The starting design was an 86-residue helical minibinder directed against a heavy metal transporter from Pandoraea.

Target sequence: MIGSRQKGYRSSGSPPDSPNLEPVGQLLKEYIMQVQVEGMSCGHCVKAVTRAITERDAAAKVNVDLGAGRVDVDSRLSPAEVTAAIADAGYTVKGTN

Starting binder sequence: SVDEVIRIIEEILREANIEDEDARNRARRAIALRRSGASDEEVYKAARQFAYAFFAVIDDGDLPPGVDPAVQRAKAERIMEIIRNR

Predicted complex (target, then binder):
Amino acid sequence: MIGSRQKGYRSSGSPPDSPNLEPVGQLLKEYIMQVQVEGMSCGHCVKAVTRAITERDAAAKVNVDLGAGRVDVDSRLSPAEVTAAIADAGYTVKGTN
Amino acid sequence: SVDEVIRIIEEILREANIEDEDARNRARRAIALRRSGASDEEVYKAARQFAYAFFAVIDDGDLPPGVDPAVQRAKAERIMEIIRNR
Repeated sequence: MIGSRQKGYRSSGSPPDSPNLEPVGQLLKEYIMQVQVEGMSCGHCVKAVTRAITERDAAAKVNVDLGAGRVDVDSRLSPAEVTAAIADAGYTVKGTN
Repeated sequence: SVDEVIRIIEEILREANIEDEDARNRARRAIALRRSGASDEEVYKAARQFAYAFFAVIDDGDLPPGVDPAVQRAKAERIMEIIRNR
């Protein structure tokens, strides 16, 4: 019944030849929000940002790249909601993509 | 109320001996805003920012020896509860 929906999600639509380990940041971008954030200079900010997002979506997957100042978010939240969550934690969002 | 939130922040500063400079600065900012007569909303915003930083300090295990993280977490949770219910 629900197996032939739209093409928006293709979590396992790749050919079965073998799993590919492609560069993930560029190929997965369409489903993962990338947020550029200023002010993440300490080791505690990873958990502060993660908590702010997961309080709004407990199933969210959050990766923080401190060196790049980037937060990658896979969540049901909109980009605006993610931006607001990060700002509520006291960090400045410089852009989303 | 903002006064209750500030009272809790002051209690945390006395009891937790926070070593993290960012968390301490956020606590001091919230207190200073209240003392200067800033609006309730500005005080709540600063307090929320303190609470997120303080949760992270606790979650990383970075409270000094002799400070009970469960006690301090409960205070931070109370701050967030007051803000949500305002």

The binder's third helix lay across a largely helical target surface comprising His44 to Glu55 and Ala87 to Tyr91. Binder Arg26, from the second helix, and the loop residues Asp20 and Asp62 flanked it. All structures were models, and every effect on binding was predicted from them rather than measured. Each variant was compared with its parent, the best design up to that point.

## Tyr52Met

Tyr52Met, in the third helix, greatly reduced predicted binding. The tyrosine had rested against target Arg51, Ala52, Glu55, Asp88 and Ala89 and hydrogen-bonded to Glu55. The variant could not be placed reliably, plausibly because methionine offers neither a broad ring nor a hydroxyl.

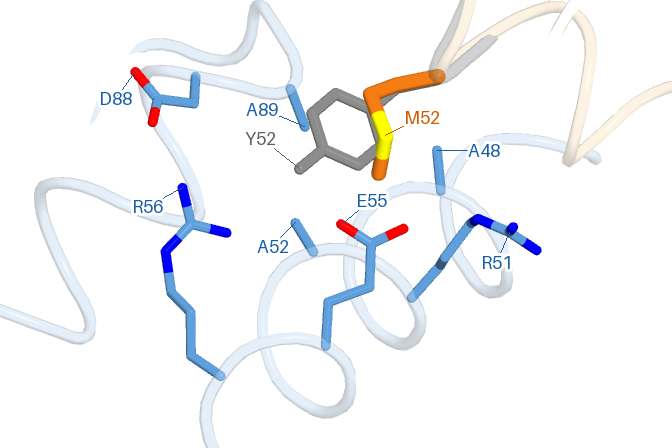
Tyr52Met laid onto the parent's pose near target Arg51, Glu55 and Asp88, with the old side chain gray, the new one orange and target residues blue. Throughout, dashed lines are the polar contacts of just the one model drawn; a bond that most other predictions lack is treated as absent in the text.

## Asp20Met

The loop substitution Asp20Met left predicted binding essentially unchanged. Methionine kept contact with target His44 but gave up the aspartate's hydrogen bond, which therefore seemed dispensable. Binder Ala56 also lost touch with target Lys47 and Ala48. The parent was retained.

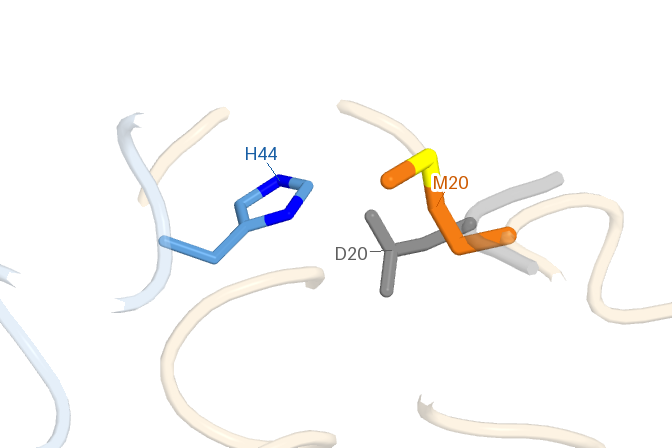
Asp20Met beside target His44.

## Arg26Tyr

With Arg26Tyr in the second helix, the design underperformed in silico. Arginine had donated a hydrogen bond to the backbone of target Ala89, something a shorter, stiffer tyrosine might struggle to reproduce. The variant's pose was uncertain.

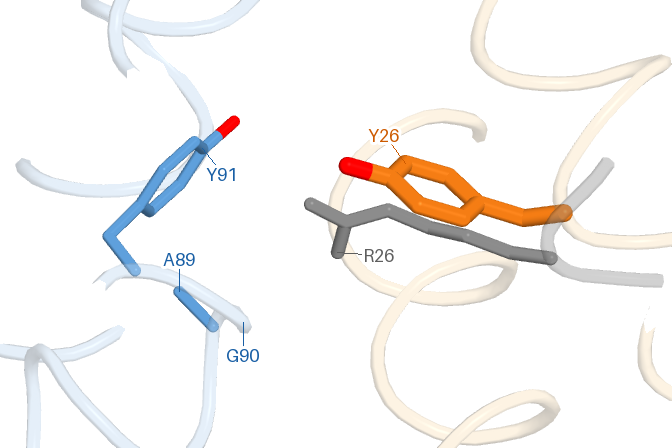
Arg26Tyr with target Ala89, Gly90 and Tyr91.

## Val57Leu

Val57Leu, in the third helix, made no appreciable difference to predicted binding and was not kept. Leucine met target His44 as valine had, while binder Asp20 ceased to rest against that histidine. The extra carbon apparently offered no net benefit.

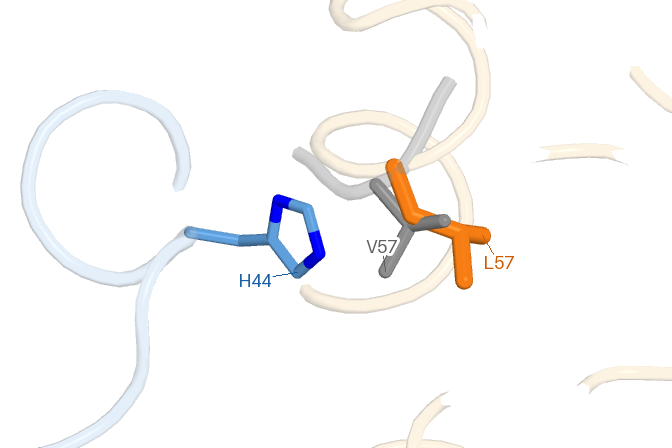
Val57Leu beside target His44.

## Ala53Met

Predicted binding was greatly improved by Ala53Met in the third helix. Alanine had made no consistent contact, whereas methionine reached target Cys42 and His44, suggesting that its flexible, nonpolar chain filled unused space. Two hydrogen bonds also appeared, from binder Arg26 to target Tyr91 and from binder Gln49 to the backbone of target Ala87. This variant became the parent.

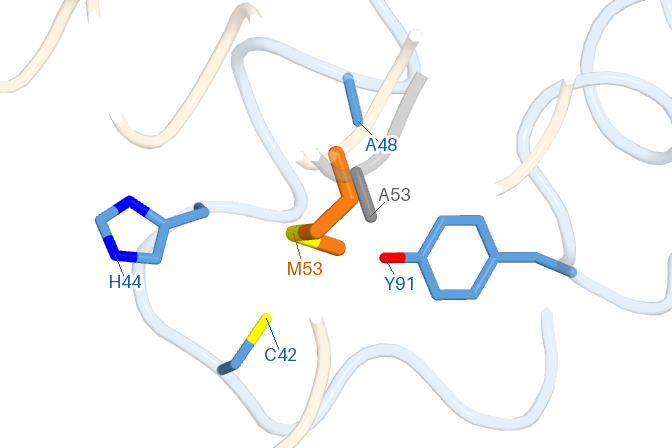
Ala53Met with target Cys42, His44, Ala48 and Tyr91.

## Arg26Trp, Met53Ile and Phe55Tyr

The combination of Arg26Trp, Met53Ile and Phe55Tyr underperformed badly in silico and yielded no dependable pose. It replaced the arginine bonded to target Ala89 and Tyr91, put a branched residue in place of the methionine beside target Cys42 and His44, and added a hydroxyl to the ring against target Arg51. Their separate effects could not be resolved.

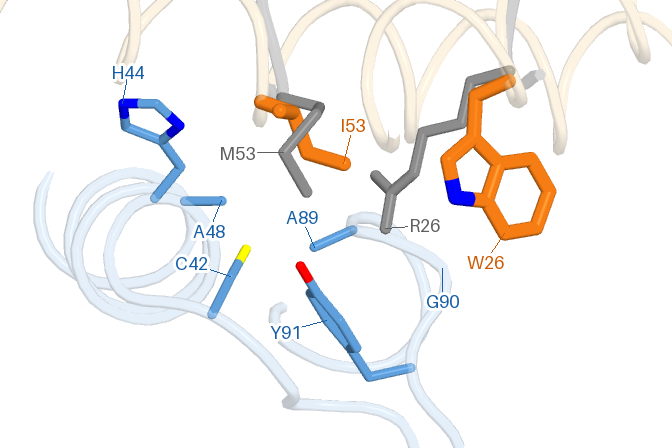
Met53Ile and Arg26Trp with target Cys42, His44, Ala89 and Tyr91.

## Arg48Lys

Arg48Lys, in the third helix, improved predicted binding and was carried forward. Both residues lay against target Asp88 and formed a salt bridge with it, so the contacts did not explain the gain.

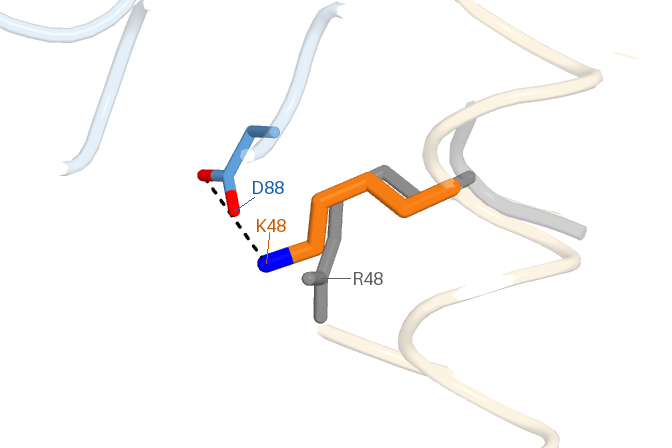
Arg48Lys beside target Asp88.

## Gln49Asn, Met53Phe and Phe55Met

Together, Gln49Asn, Met53Phe and Phe55Met sharply reduced predicted binding, leaving the pose unresolved. These third-helix substitutions shortened the residue that had touched target Gly90 and bonded to Ala87, placed a rigid ring where methionine had met target Cys42 and His44, and removed the ring beside target Arg51. Any of them could have contributed.

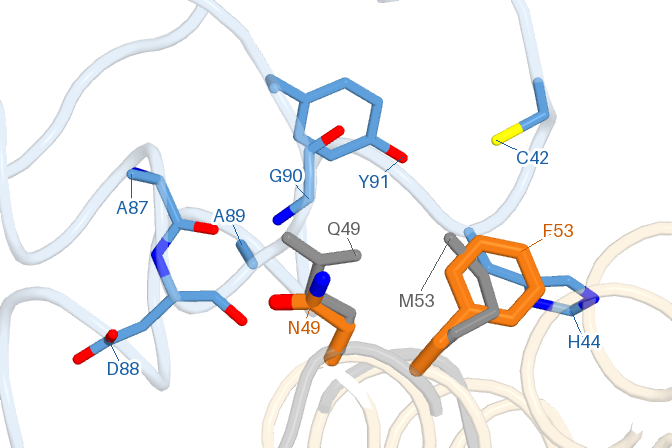
Met53Phe and Gln49Asn with target Cys42, His44, Ala87 and Gly90.

## Lys48Pro, Asp59Ile and Asp62Phe

A variant carrying Lys48Pro, Asp59Ile and Asp62Phe fell far below the parent in silico. The original residues had formed salt bridges to target Asp88 and Arg51 and a hydrogen bond to target His44, respectively. Nonpolar side chains cannot supply these, and proline may also have disturbed the helix, but no trustworthy pose emerged to distinguish the causes.

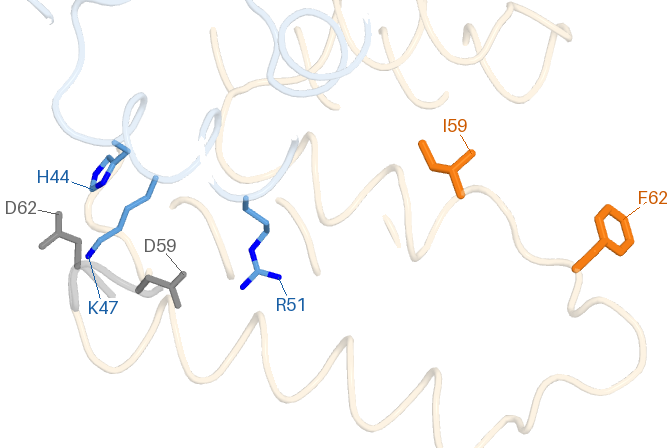
Asp59Ile and Asp62Phe laid onto the parent's pose near target His44, Lys47 and Arg51.

## Phe55Met

On its own, Phe55Met in the third helix reduced predicted binding. Methionine still touched target Arg51, but a flat aromatic ring may be the better partner for arginine's planar, positively charged end.

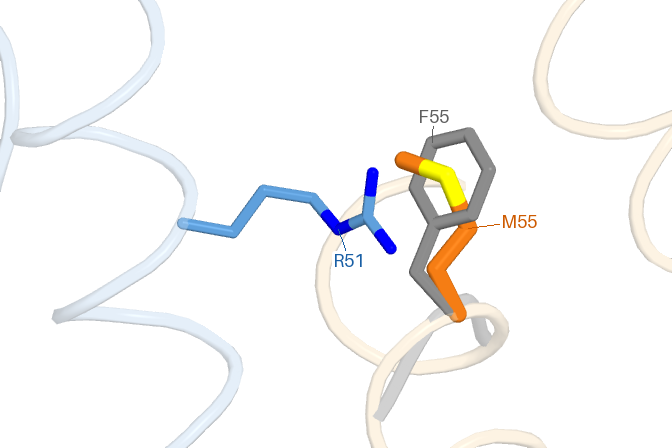
Phe55Met beside target Arg51.

## Asp20Lys, Arg26Gln and Met80Glu

Predicted binding was much reduced when Asp20Lys, Arg26Gln and Met80Glu were combined, and the binder's placement was uncertain. Lysine brought positive charge to the loop by target His44, glutamine shortened the side chain that had bonded to target Ala89 and Tyr91, and glutamate put an acid where the fourth helix had grazed target Glu55. Lost hydrogen bonds and charge repulsion were both possible explanations.

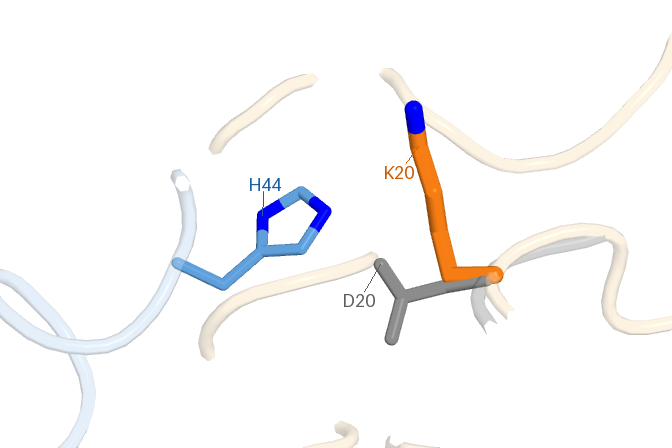
Asp20Lys laid onto the parent's pose beside target His44.

## Ala56Tyr

Ala56Tyr, in the third helix, caused a large reduction in predicted binding. The alanine methyl had nestled against target His44, Lys47 and Ala48. No reliable pose was obtained with tyrosine, which was probably too large for this space.

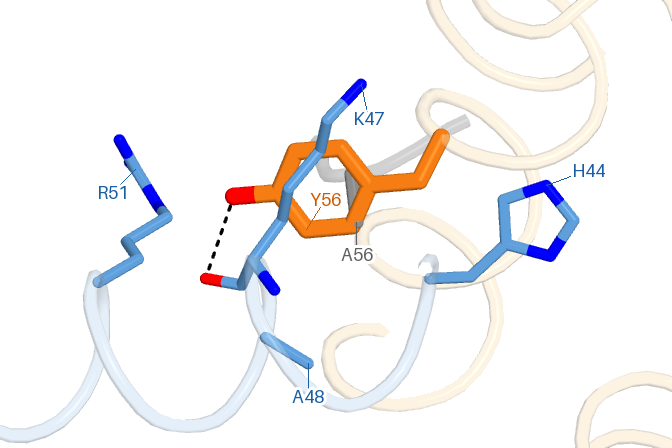
Ala56Tyr with target His44, Lys47, Ala48 and Arg51.

## Tyr52Val

The Tyr52Val variant markedly underperformed its parent in silico and had no well-defined pose. A short, branched side chain presumably could neither bridge target Arg51 and Ala89 nor replace the hydrogen bond to target Glu55.

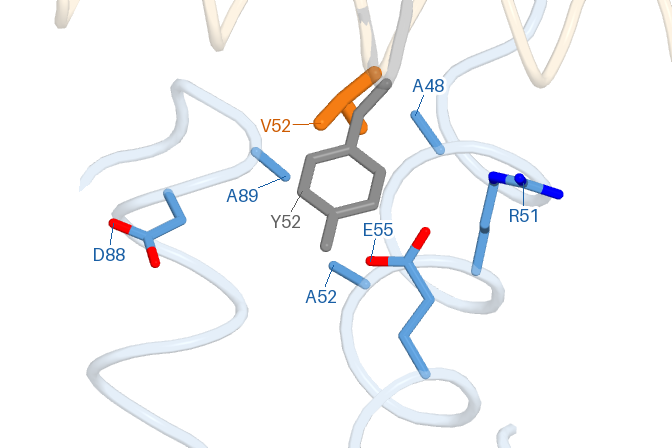
Tyr52Val with target Arg51, Ala52, Glu55, Asp88 and Ala89.

## Tyr52Arg

Tyr52Arg greatly reduced predicted binding. Although arginine could in principle pair with target Glu55 or Asp88, no convincing pose resulted. Taken with methionine and valine, this suggested that the site depended on tyrosine's ring and hydroxyl, for which length or charge was no replacement.

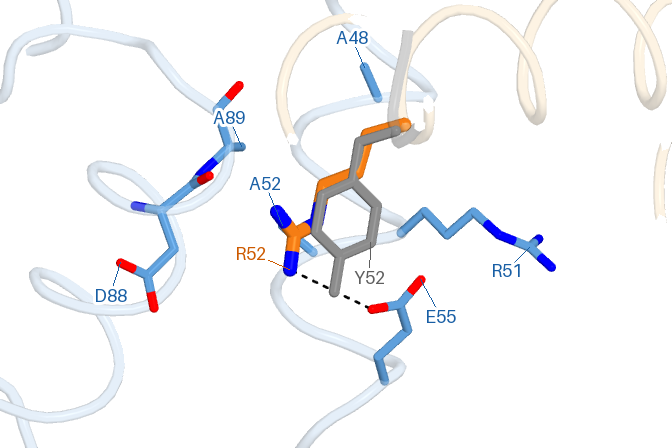
Tyr52Arg with target Arg51, Ala52, Glu55, Asp88 and Ala89.

## Asp20Leu, Gln49Pro and Asp60Ser

The variant combining Asp20Leu, Gln49Pro and Asp60Ser outperformed the parent in silico and replaced it. In the loop, leucine touched target His44 without a hydrogen bond. In the third helix, proline lost glutamine's bond to target Ala87 but lay against Asp88, Ala89 and Gly90. Serine only brushed target His44 and Lys47, giving up a hydrogen bond to the former and a salt bridge to the latter.

Elsewhere, binder Tyr52 gained contact with target Ala48 as binder Ala56 lost it. Binder Val57 parted from target His44, and the backbone hydrogen bond between binder Asp59 and target Lys47 disappeared. A closer fit may have outweighed the lost polar interactions, although no single substitution could be credited.

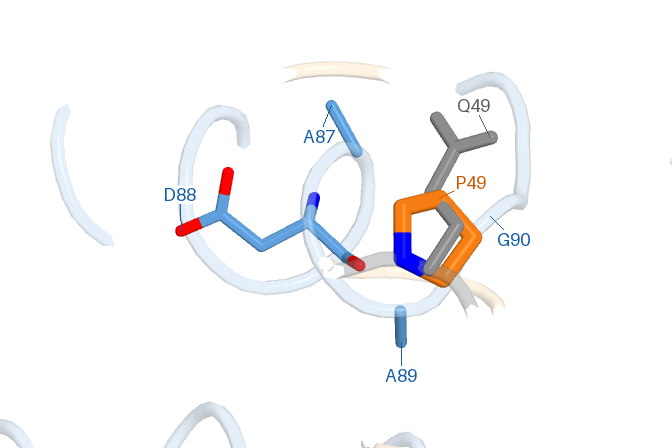
Gln49Pro with target Ala87, Asp88, Ala89 and Gly90.

## Phe55Met in the Leu20, Pro49, Ser60 background

Introduced into this parent, Phe55Met again reduced predicted binding. Contact with target Arg51 persisted, so the result in two backgrounds supported a preference for the aromatic ring.

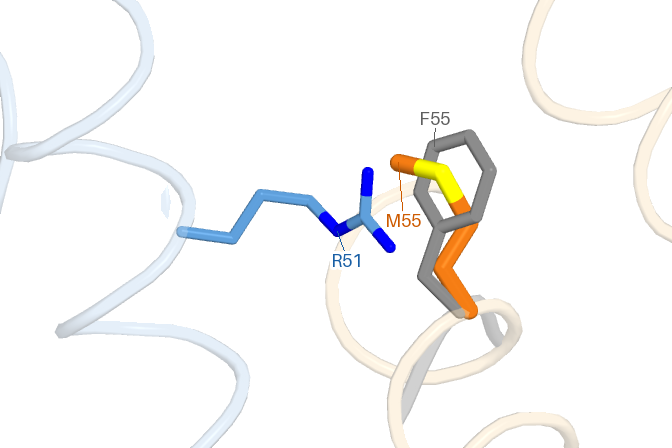
Phe55Met with target Arg51.

## Ala56Thr

Ala56Thr substantially reduced predicted binding. Threonine kept alanine's contacts with target His44 and Lys47, added Ala48 and hydrogen-bonded to His44, while binder Ser60 gained a hydrogen bond to target Lys47. However, binder Tyr52 lost contact with target Ala48. The added contacts did not account for the decline. As with tyrosine, extra bulk may have hindered close approach, and threonine also suits helices less well than alanine.

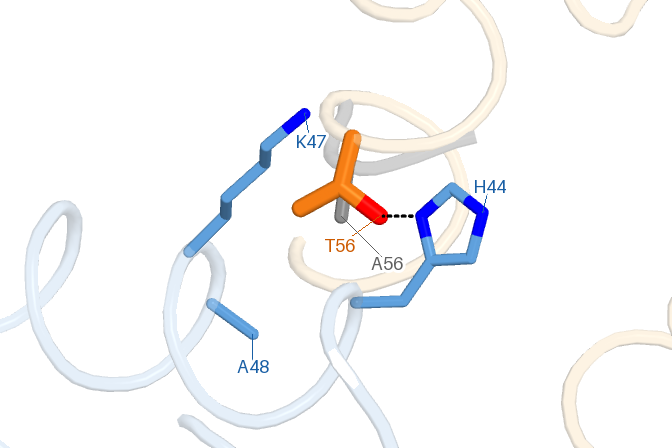
Ala56Thr with target His44, Lys47 and Ala48.

## The resulting design and the target's preferences

The best design carried Asp20Leu, Arg48Lys, Gln49Pro, Ala53Met and Asp60Ser. It far outperformed the starting design in silico, and its interface was modelled with confidence.

Final binder sequence: SVDEVIRIIEEILREANIELEDARNRARRAIALRRSGASDEEVYKAAKPFAYMFFAVIDSGDLPPGVDPAVQRAKAERIMEIIRNR

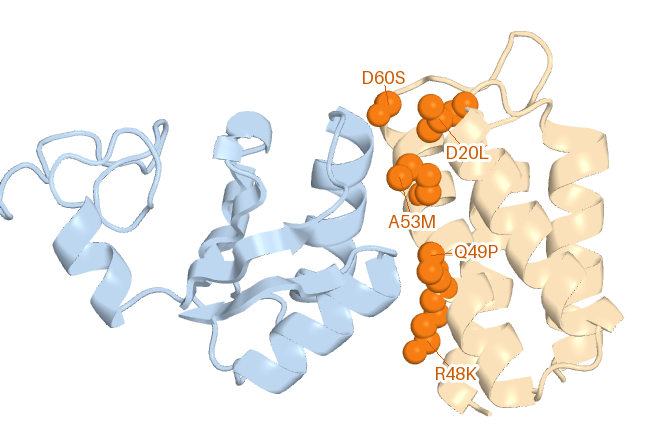
The final complex, with the target pale blue, the binder pale orange and side chains that differ from the start shown as orange spheres.

The predictions favored an interface carried by the binder's third helix. They called for tyrosine at position 52, spanning target Arg51 to Ala89 and bonding to Glu55, and for methionine at 53 reaching target His44. Phenylalanine was preferred at 55 against target Arg51, a small alanine at 56, and lysine at 48 opposite target Asp88. Outside this helix, arginine was favored at 26, where it bonded to target Ala89 and Tyr91.

Binder Asp59 and Asp62 retained polar links to target Arg51 and His44, but neither was tested alone. Leu20, Pro49 and Ser60 were favored only as a set, and positions 20 and 57 each tolerated a nonpolar substitution. The predictions argued most clearly against replacing binder Tyr52, enlarging Ala56, exchanging the ring at 55 for methionine or putting tyrosine at 26. Additional hydrogen bonds did not in themselves bring better predicted binding.